Reshaping a nanobody against a hookworm receptor L-domain protein

The target was a receptor L-domain-containing protein from the hookworm Necator americanus, and the sequence used may be just one domain of it. The site was a group of loops and neighboring strands offering prolines, glycines, serines and arginines.

Target sequence: MLVMSSDTVSEAEMNAVCSKAVYMEICIVIRSSSFKSFKCPYLRELKSCKPGVPAIRIVGNPLLTDVSISKTLLYRVGTLEVRGNPNLSERSIMELKRLCPECIIRRQP

Starting nanobody, numbered sequentially along the chain rather than by an antibody scheme: QVQLVESGGGLVQAGGSLRLSCAASGFTIKNLTLAWYRQAPGKEREWVAAILSIGGEIKYADSVKGRFTISRDNAKNTVYLQMNSLKPEDTAVYYCYVFDDDAYWGQGTQVTVSA

Predicted structure:
């Protein structure tokens, strides 16, 4: 079971991993961090590290403005939770909602 | 019941100072993510400063670095924003933000900086 958290992994390190990833079975947590961006441009398949837990949780990041995940992502149900990021761009929110309409995705709580 | 109440806004001349306060009730601010945002008329809300919950790291927007200081007083359960060397472009409604599993906002306090 693989977990990457903003508590122990830097913005540069986490983006370096996701920038090249095509398939991941992982739980990524970006919580209350100084991250400004998070991008997974080539991600095609994403599975959570644990049943019932989102594969990517991005919550409570005051500086975060840009989140981008590949439009080619195949497995989306329950895989994303993005909330409480007040400066997250409208473009990022719209793109994430288009990618996973049933996921919890909003700029504010 | 959770409440955040801002105070300390007002009218000030350029070059002046103001101290904004955000008093929290219904929860303890210790170890929580705390931030200030501002919104000028006709503009999108902009982040100003933050104290991050993990490690207590303090960050500032480039536009306010060296002029503004965010702090907290855990005994008074209050977040502060000390604003020095104020400029007309700092004119905005300032909002206190706290993240504790959900996001909570204050009502805002007006800051007006005259030339």
């Amino acid at each position: 079971m693989l977990v990457m958290s903003s508590d122990t992994v830097s913005e540069a390190e986490m983006n370096a991993v996701c920038s090249k990833a095509v398939y991941m079975e992982i739980c990524i947590v970006i919580r209350s961090s100084s991250f400004k961006s998070f991008k997974c441009p080539y991600l095609r398949e994403l599975k959570s590290c644990k049943p019932g837990v989102p594969a990517i949780r991005i919550v409570g990041n005051p500086l975060l403005t840009d989140v981008s995940i590949s439009k080619t992502l195949l497995y989306r149900v329950g895989t994303l939770e993005v909330r409480g990021n007040p400066n997250l761009s409208e473009r990022s929110i719209m793109e994430l909602k288009r990618l996973c309409p049933e996921c919890i995705i909003r700029r504010q709580p | 019941q959770v409440q955040l109440v801002e105070s300390g806004g007002g009218l000030v001349q350029a070059g002046g100072s103001l101290r904004l306060s955000c008093a929290a009730s219904g929860f303890t601010i210790k170890n929580l993510t705390l931030a200030w945002y501002r919104q000028a008329p006709g503009k999108e809300r902009e982040w100003v400063a933050a104290i991050l919950s993990i490690g207590g790291e303090i960050k500032y927007a480039d536009s306010v670095k060296g002029r503004f200081t965010i702090s907290r007083d855990n005994a008074k359960n209050t977040v502060y924003l000390q604003m020095n060397s104020l400029k007309p472009e700092d004119t905005a409604v300032y909002y206190c933000y706290v993240f504790d599993d959900d996001a909570y906002w204050g009502q805002g306090t007006q800051v007006t900086v005259s030339a």

All structures and outcomes here were computed, so every verdict reflects a predicted interface and none a measured affinity.

In the starting model, the target's Pro62 was surrounded by the binder's Thr33, Tyr37, Trp47, Ala50 and Leu52, and the target's Pro86 lay against the binder's Tyr37, Tyr97 and Trp105. In CDR3, Asp102 formed a salt bridge with the target's Arg83. Each variant was built on the running best, initially this design, and compared with it. Edits always refer to the binder.

The variant p.Ile54Val + p.Tyr97Lys ranked far worse. Ile54, in CDR2, had rested against the target's Asp7, while Tyr97, in CDR3, had packed on the target's Pro86 and hydrogen-bonded to the backbone of its Gly84. The variant could not be placed on the target with confidence. A flexible, charged lysine is a poor substitute for a ring lying against proline, but the two edits could not be judged separately.

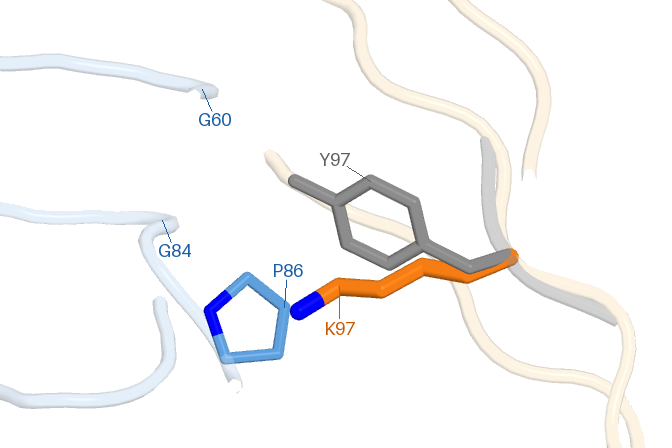
The p.Tyr97Lys edit, laid onto the earlier design's pose near the target's Gly60, Gly84 and Pro86, with the old side chain gray, the new one orange and target residues blue. The close-ups each come from a single predicted structure, whose polar contacts are dashed; a bond that most other predictions lack is treated as absent in the text.

The variant p.Ile54Lys ranked better. It gave up the isoleucine's packing on the target's Asp7, and the lysine found no lasting partner. A positive charge near an aspartate might seem attractive, but no salt bridge appeared, so the contacts left the gain unexplained. Lys54 was carried into the running best.

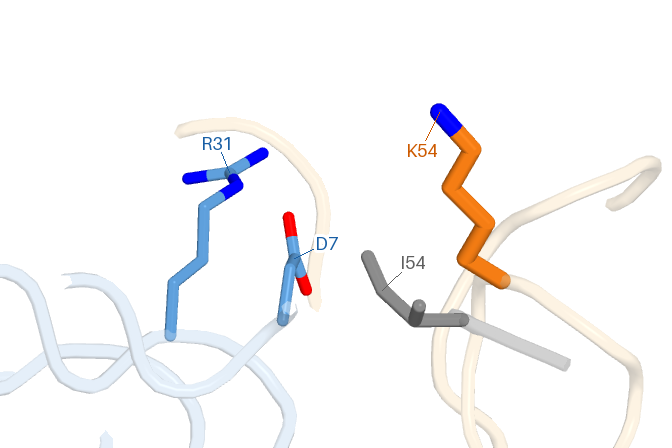
The p.Ile54Lys edit beside the target's Asp7 and Arg31.

The variant p.Glu57Leu + p.Tyr97Phe was predicted to be very harmful. Glu57, in CDR2, had only grazed the target's Ser34. Phenylalanine kept the ring at position 97 but lacked the hydroxyl that could bond to the target's Gly84 backbone, and no reliable pose emerged. That hydroxyl may have mattered, although the leucine could also have contributed.

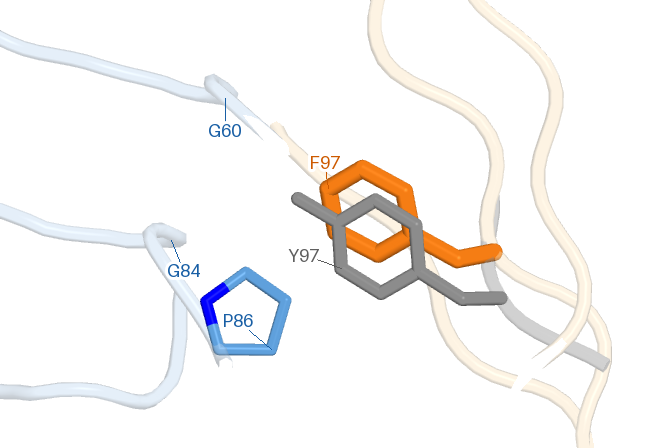
The p.Tyr97Phe edit near the target's Gly60, Gly84 and Pro86.

With p.Leu52Phe + p.Tyr97His, the design underperformed badly in silico. In CDR2, Phe52 kept the leucine's contacts with the target's Ser33, Ser34 and Pro62 and also reached its Leu63. His97 still lay on the target's Pro86 but lost the bond to Gly84, perhaps because its polar atoms do not reach as far as a tyrosine hydroxyl. The binder's Asp101 also lost its backbone hydrogen bond to the target's Arg83.

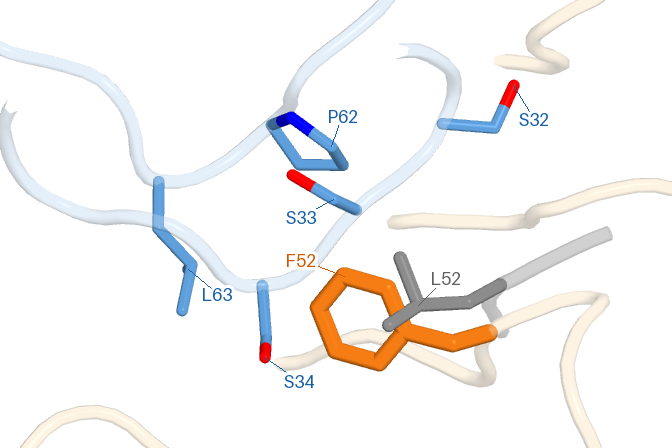
The p.Leu52Phe edit among the target's Ser32, Ser33, Ser34, Pro62 and Leu63.

The variant p.Tyr97Ser was expected to reduce affinity sharply. Serine retained a hydroxyl, but on a side chain probably too short to cover the target's Pro86 or reach its Gly84, and the model found no convincing pose. Replacing Tyr97 was therefore damaging even on its own. Together, the variants at this position suggested a need for both the ring and the hydroxyl at its tip.

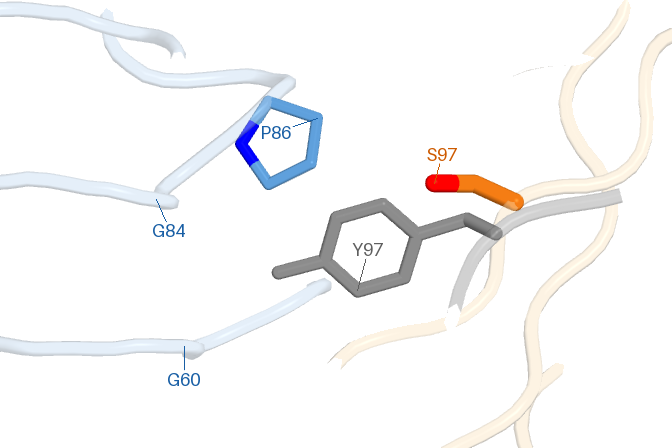
The p.Tyr97Ser edit near the target's Gly60, Gly84 and Pro86.

The variant p.Leu52Phe outperformed the running best in silico. The ring again added the target's Leu63 to the Ser33, Ser34 and Pro62 that leucine had touched, plausibly covering this partly hydrophobic patch more fully. The binder's Thr33 now bonded to the backbone of the target's Ser32, and the binder's Ala35 took over from Ala50 against the target's Pro62. Phe52 was kept, and its success pointed to His97 as the liability in the earlier pair.

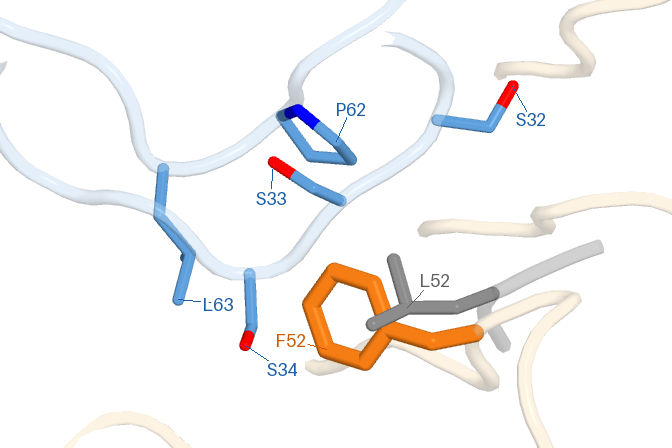
The p.Leu52Phe edit with the target's Ser32, Ser33, Ser34, Pro62 and Leu63.

The variant p.Phe99Asn + p.Asp101Tyr ranked much worse. In CDR3, Phe99 had packed on the target's Val59 and Gly60, and the backbone of Asp101 had bonded to the target's Arg83. No trustworthy pose remained. The pair put a polar amide at a packing position and removed an acid near the target's arginines, and either change could have been responsible.

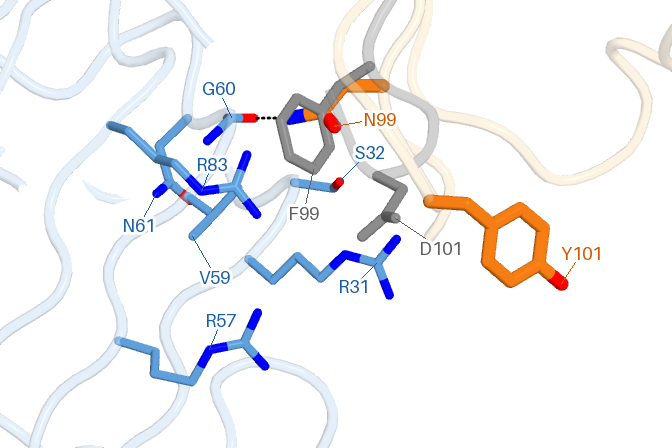
The p.Phe99Asn + p.Asp101Tyr edits near the target's Arg31, Ser32, Arg57, Val59, Gly60 and Arg83.

The variant p.Phe99Ile was predicted to be strongly harmful. Isoleucine stayed on the target's Gly60 but traded Val59 for Pro62. The binder's Asp101 gained a salt bridge to the target's Arg31, and the binder's Arg45 no longer sat close to the like-charged target Arg107. Both changes looked favorable, so the contacts did not account for the drop. Possibly a side chain that branches so near the backbone fitted poorly here.

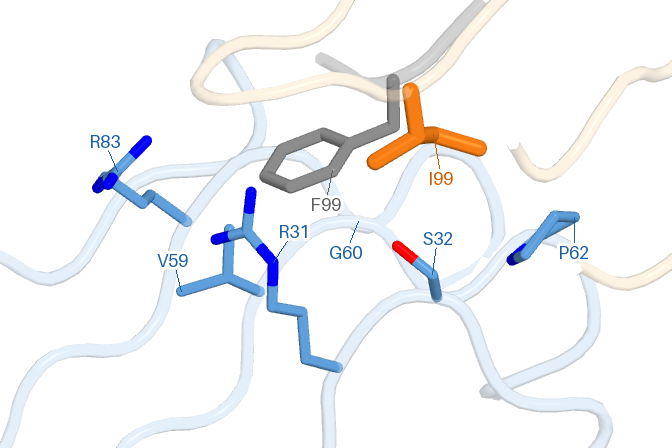
The p.Phe99Ile edit near the target's Arg31, Ser32, Val59, Gly60, Pro62 and Arg83.

For p.Ala103Tyr, a large loss of affinity was expected. This CDR3 alanine had simply rested on the target's Pro109. Tyrosine kept that contact, spread onto the target's Val59, Gly60 and Gly84, and hydrogen-bonded to the Val59 and Gly60 backbone. However, the binder's Asp102 lost its salt bridge to the target's Arg83, even as Asp100 gained one to the target's Arg31. The bulky ring may have forced the loop into a poorer arrangement despite touching more of the target.

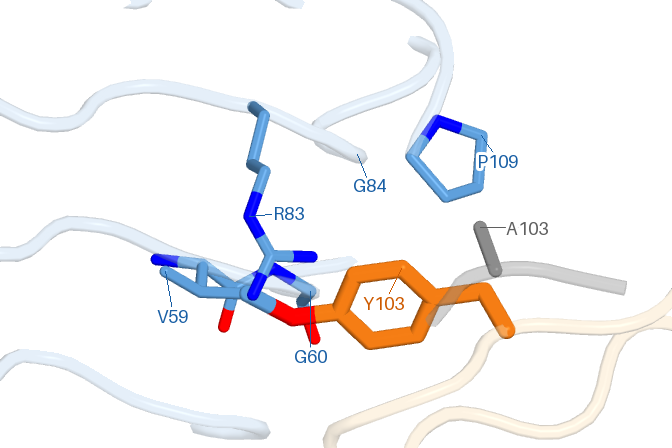
The p.Ala103Tyr edit among the target's Val59, Gly60, Arg83, Gly84 and Pro109.

The variant p.Thr33Val was predicted to be harmless, ranking about level with the running best. Valine has nearly the shape of threonine, and at this CDR1 position it kept the packing on the target's Ser32 and Pro62 while giving up the hydrogen bond to the Ser32 backbone. Shape apparently counted for more than the hydroxyl. With nothing gained, Thr33 stayed.

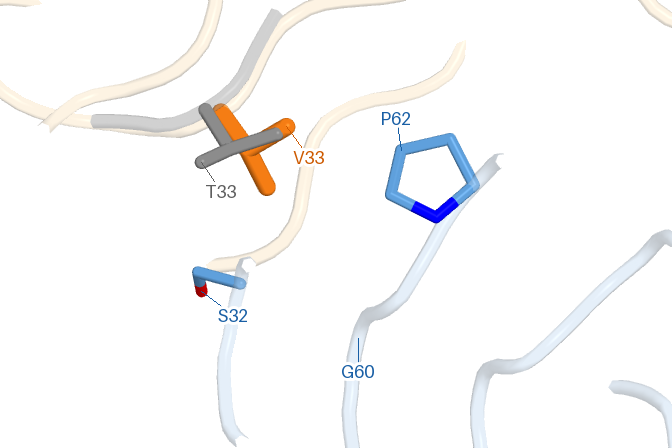
The p.Thr33Val edit beside the target's Ser32, Gly60 and Pro62.

The variant p.Phe52Gln + p.Glu57Arg underperformed by a wide margin in silico. Glutamine replaced the ring that had covered the target's Ser33, Ser34, Pro62 and Leu63, while arginine reversed a charge at the fringe of the interface. The complex could no longer be modelled with confidence. Lost hydrophobic packing was a reasonable explanation, though neither edit was tested alone.

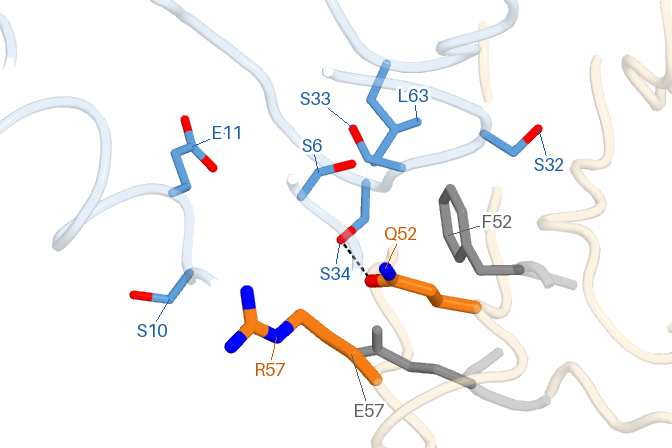
The p.Phe52Gln + p.Glu57Arg edits near the target's Ser6, Ser10, Glu11, Ser32, Ser33, Ser34 and Leu63.

The variant p.Ile29Val + p.Phe99Ala was predicted to be helpful. Position 29, in CDR1, had no stable contact with the target before or after. Ala99 left the target's Val59 and sat against its Ser32 and Gly60. The binder's Tyr97 now reached the target's Pro62, and the binder's Ser53 bonded to the target's Ser32 backbone, although Asp101 lost its backbone bond to the target's Arg83. A small side chain may have let the surfaces settle together in a way isoleucine had not, but the credit belonged to the pair. Both edits entered the running best.

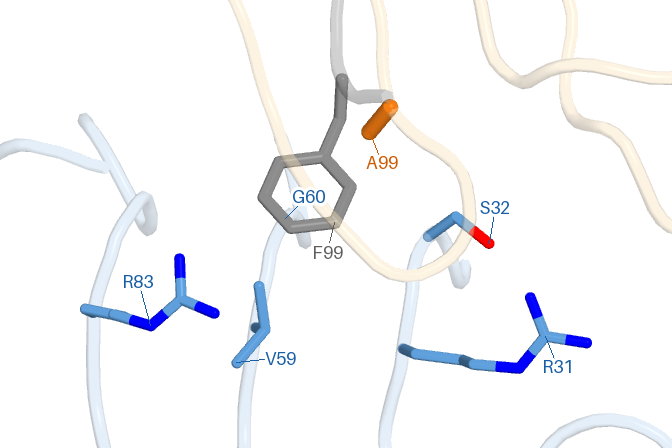
The p.Phe99Ala edit near the target's Arg31, Ser32, Val59, Gly60 and Arg83.

The variant p.Phe52Leu + p.Tyr104Phe ranked far below the running best. It removed the ring lying across the target's Pro62 and Leu63, along with the hydroxyl of a CDR3 tyrosine that had only brushed the target's Pro109. No dependable pose was found. This agreed with the earlier preference for Phe52, but leucine had supported a pose in the starting design, so the edit at 104 or the altered background may also have mattered.

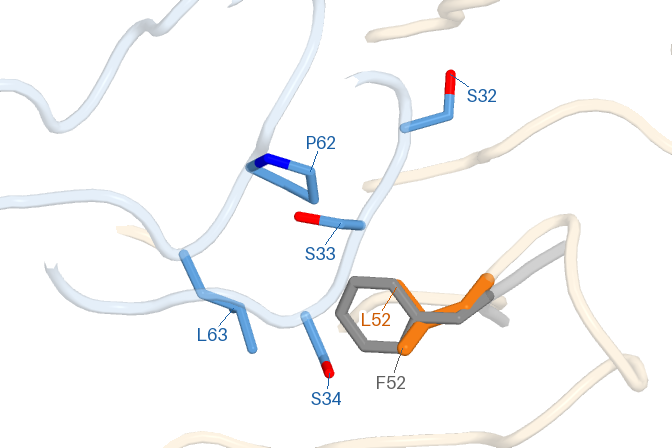
The p.Phe52Leu edit among the target's Ser32, Ser33, Ser34, Pro62 and Leu63.

The variant p.Ser53Ala + p.Gly56Asp was expected to reduce affinity. Both positions lay in CDR2. Ser53 had hydrogen-bonded to the backbone of the target's Ser32, whereas alanine hardly reached that residue. Position 56 had no regular target contact as either glycine or aspartate. The lost bond was the visible change, but this pair could not establish it as the cause.

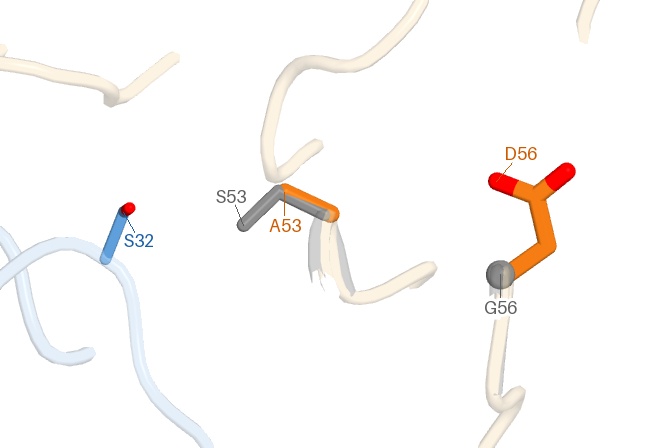
The p.Ser53Ala + p.Gly56Asp edits with the target's Ser32.

The variant p.Gly56Asp was predicted to be highly harmful. The aspartate again stayed clear of the target, and the binder's Asp101 even gained a salt bridge to the target's Arg31, so contacts offered no explanation. Glycine permits backbone angles that other residues resist, and the CDR2 turn may have needed that freedom. Since this edit sufficed for a large drop, the preceding loss could not be pinned on Ala53.

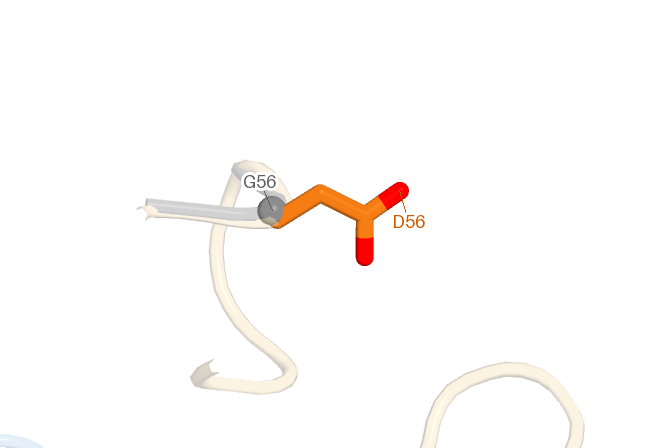
The p.Gly56Asp edit, with no target residue close enough to be drawn.

With p.Lys30Arg + p.Leu32Gly, affinity was expected to be enhanced. Neither CDR1 position made steady contact with the target before or after. The gains appeared in CDR3, where Tyr97 added hydrogen bonds to the backbone of the target's Gly60 and Asn61, and Asp102 added a salt bridge to the target's Arg57. Removing the leucine's bulk may have let the neighboring loop shift, though the two edits were never separated. Both joined the running best.

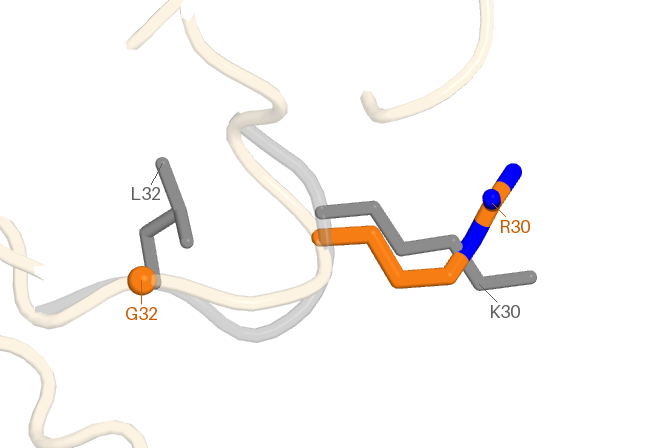
The p.Lys30Arg + p.Leu32Gly edits, with no target residue close enough to be drawn.

The variant p.Lys54Ile ranked about the same as the running best. By now Lys54 packed on the target's Asp7, and isoleucine did likewise. The lysine's earlier advantage thus seemed to depend on the surrounding design, with little sign that its charge was needed. Lys54 was retained.

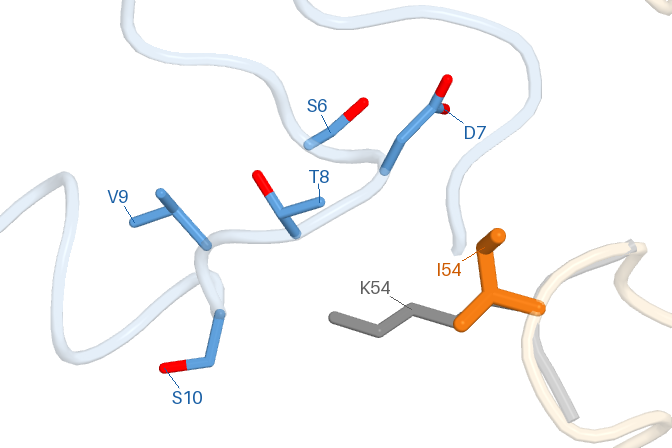
The p.Lys54Ile edit beside the target's Ser6, Asp7, Thr8, Val9 and Ser10.

The best design overall carried p.Ile29Val + p.Lys30Arg + p.Leu32Gly + p.Leu52Phe + p.Ile54Lys + p.Phe99Ala. It ranked far better than the start, and its interface was predicted with confidence.

Its sequence was: QVQLVESGGGLVQAGGSLRLSCAASGFTVRNGTLAWYRQAPGKEREWVAAIFSKGGEIKYADSVKGRFTISRDNAKNTVYLQMNSLKPEDTAVYYCYVADDDAYWGQGTQVTVSA

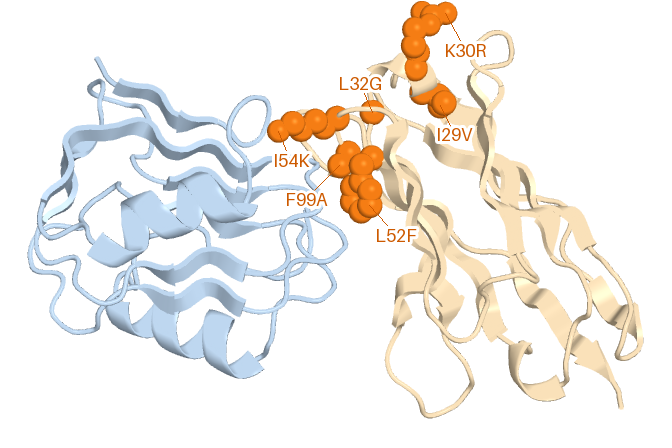
The whole final complex, with the target pale blue, the binder pale orange and side chains that differ from the start as orange spheres.

For this target, the predictions favored aromatic side chains over its prolines and their neighbors. Above all they favored the binder's Tyr97, which packed on the target's Pro62 and Pro86 and bonded to the backbone of its Gly60, Asn61 and Gly84. Phenylalanine was preferred at binder position 52, over the target's Pro62 and Leu63. The framework residues Tyr37, Trp47 and Trp105, never varied, completed this cover. Alongside it, the binder's Asp101 paired with the target's Arg57, and the binder's Asp102 with both Arg57 and Arg83.

The predictions also favored small side chains at binder positions 99 and 103 and glycine at 56, with Ala99 and the CDR1 changes supported only as parts of pairs. Position 33 accepted threonine or valine, and position 54 ultimately accepted lysine or isoleucine. The changes to avoid, by these predictions, were replacing Tyr97, putting isoleucine at 99 or aspartate at 56, and adding bulk at 103 at the expense of the Asp102 salt bridge.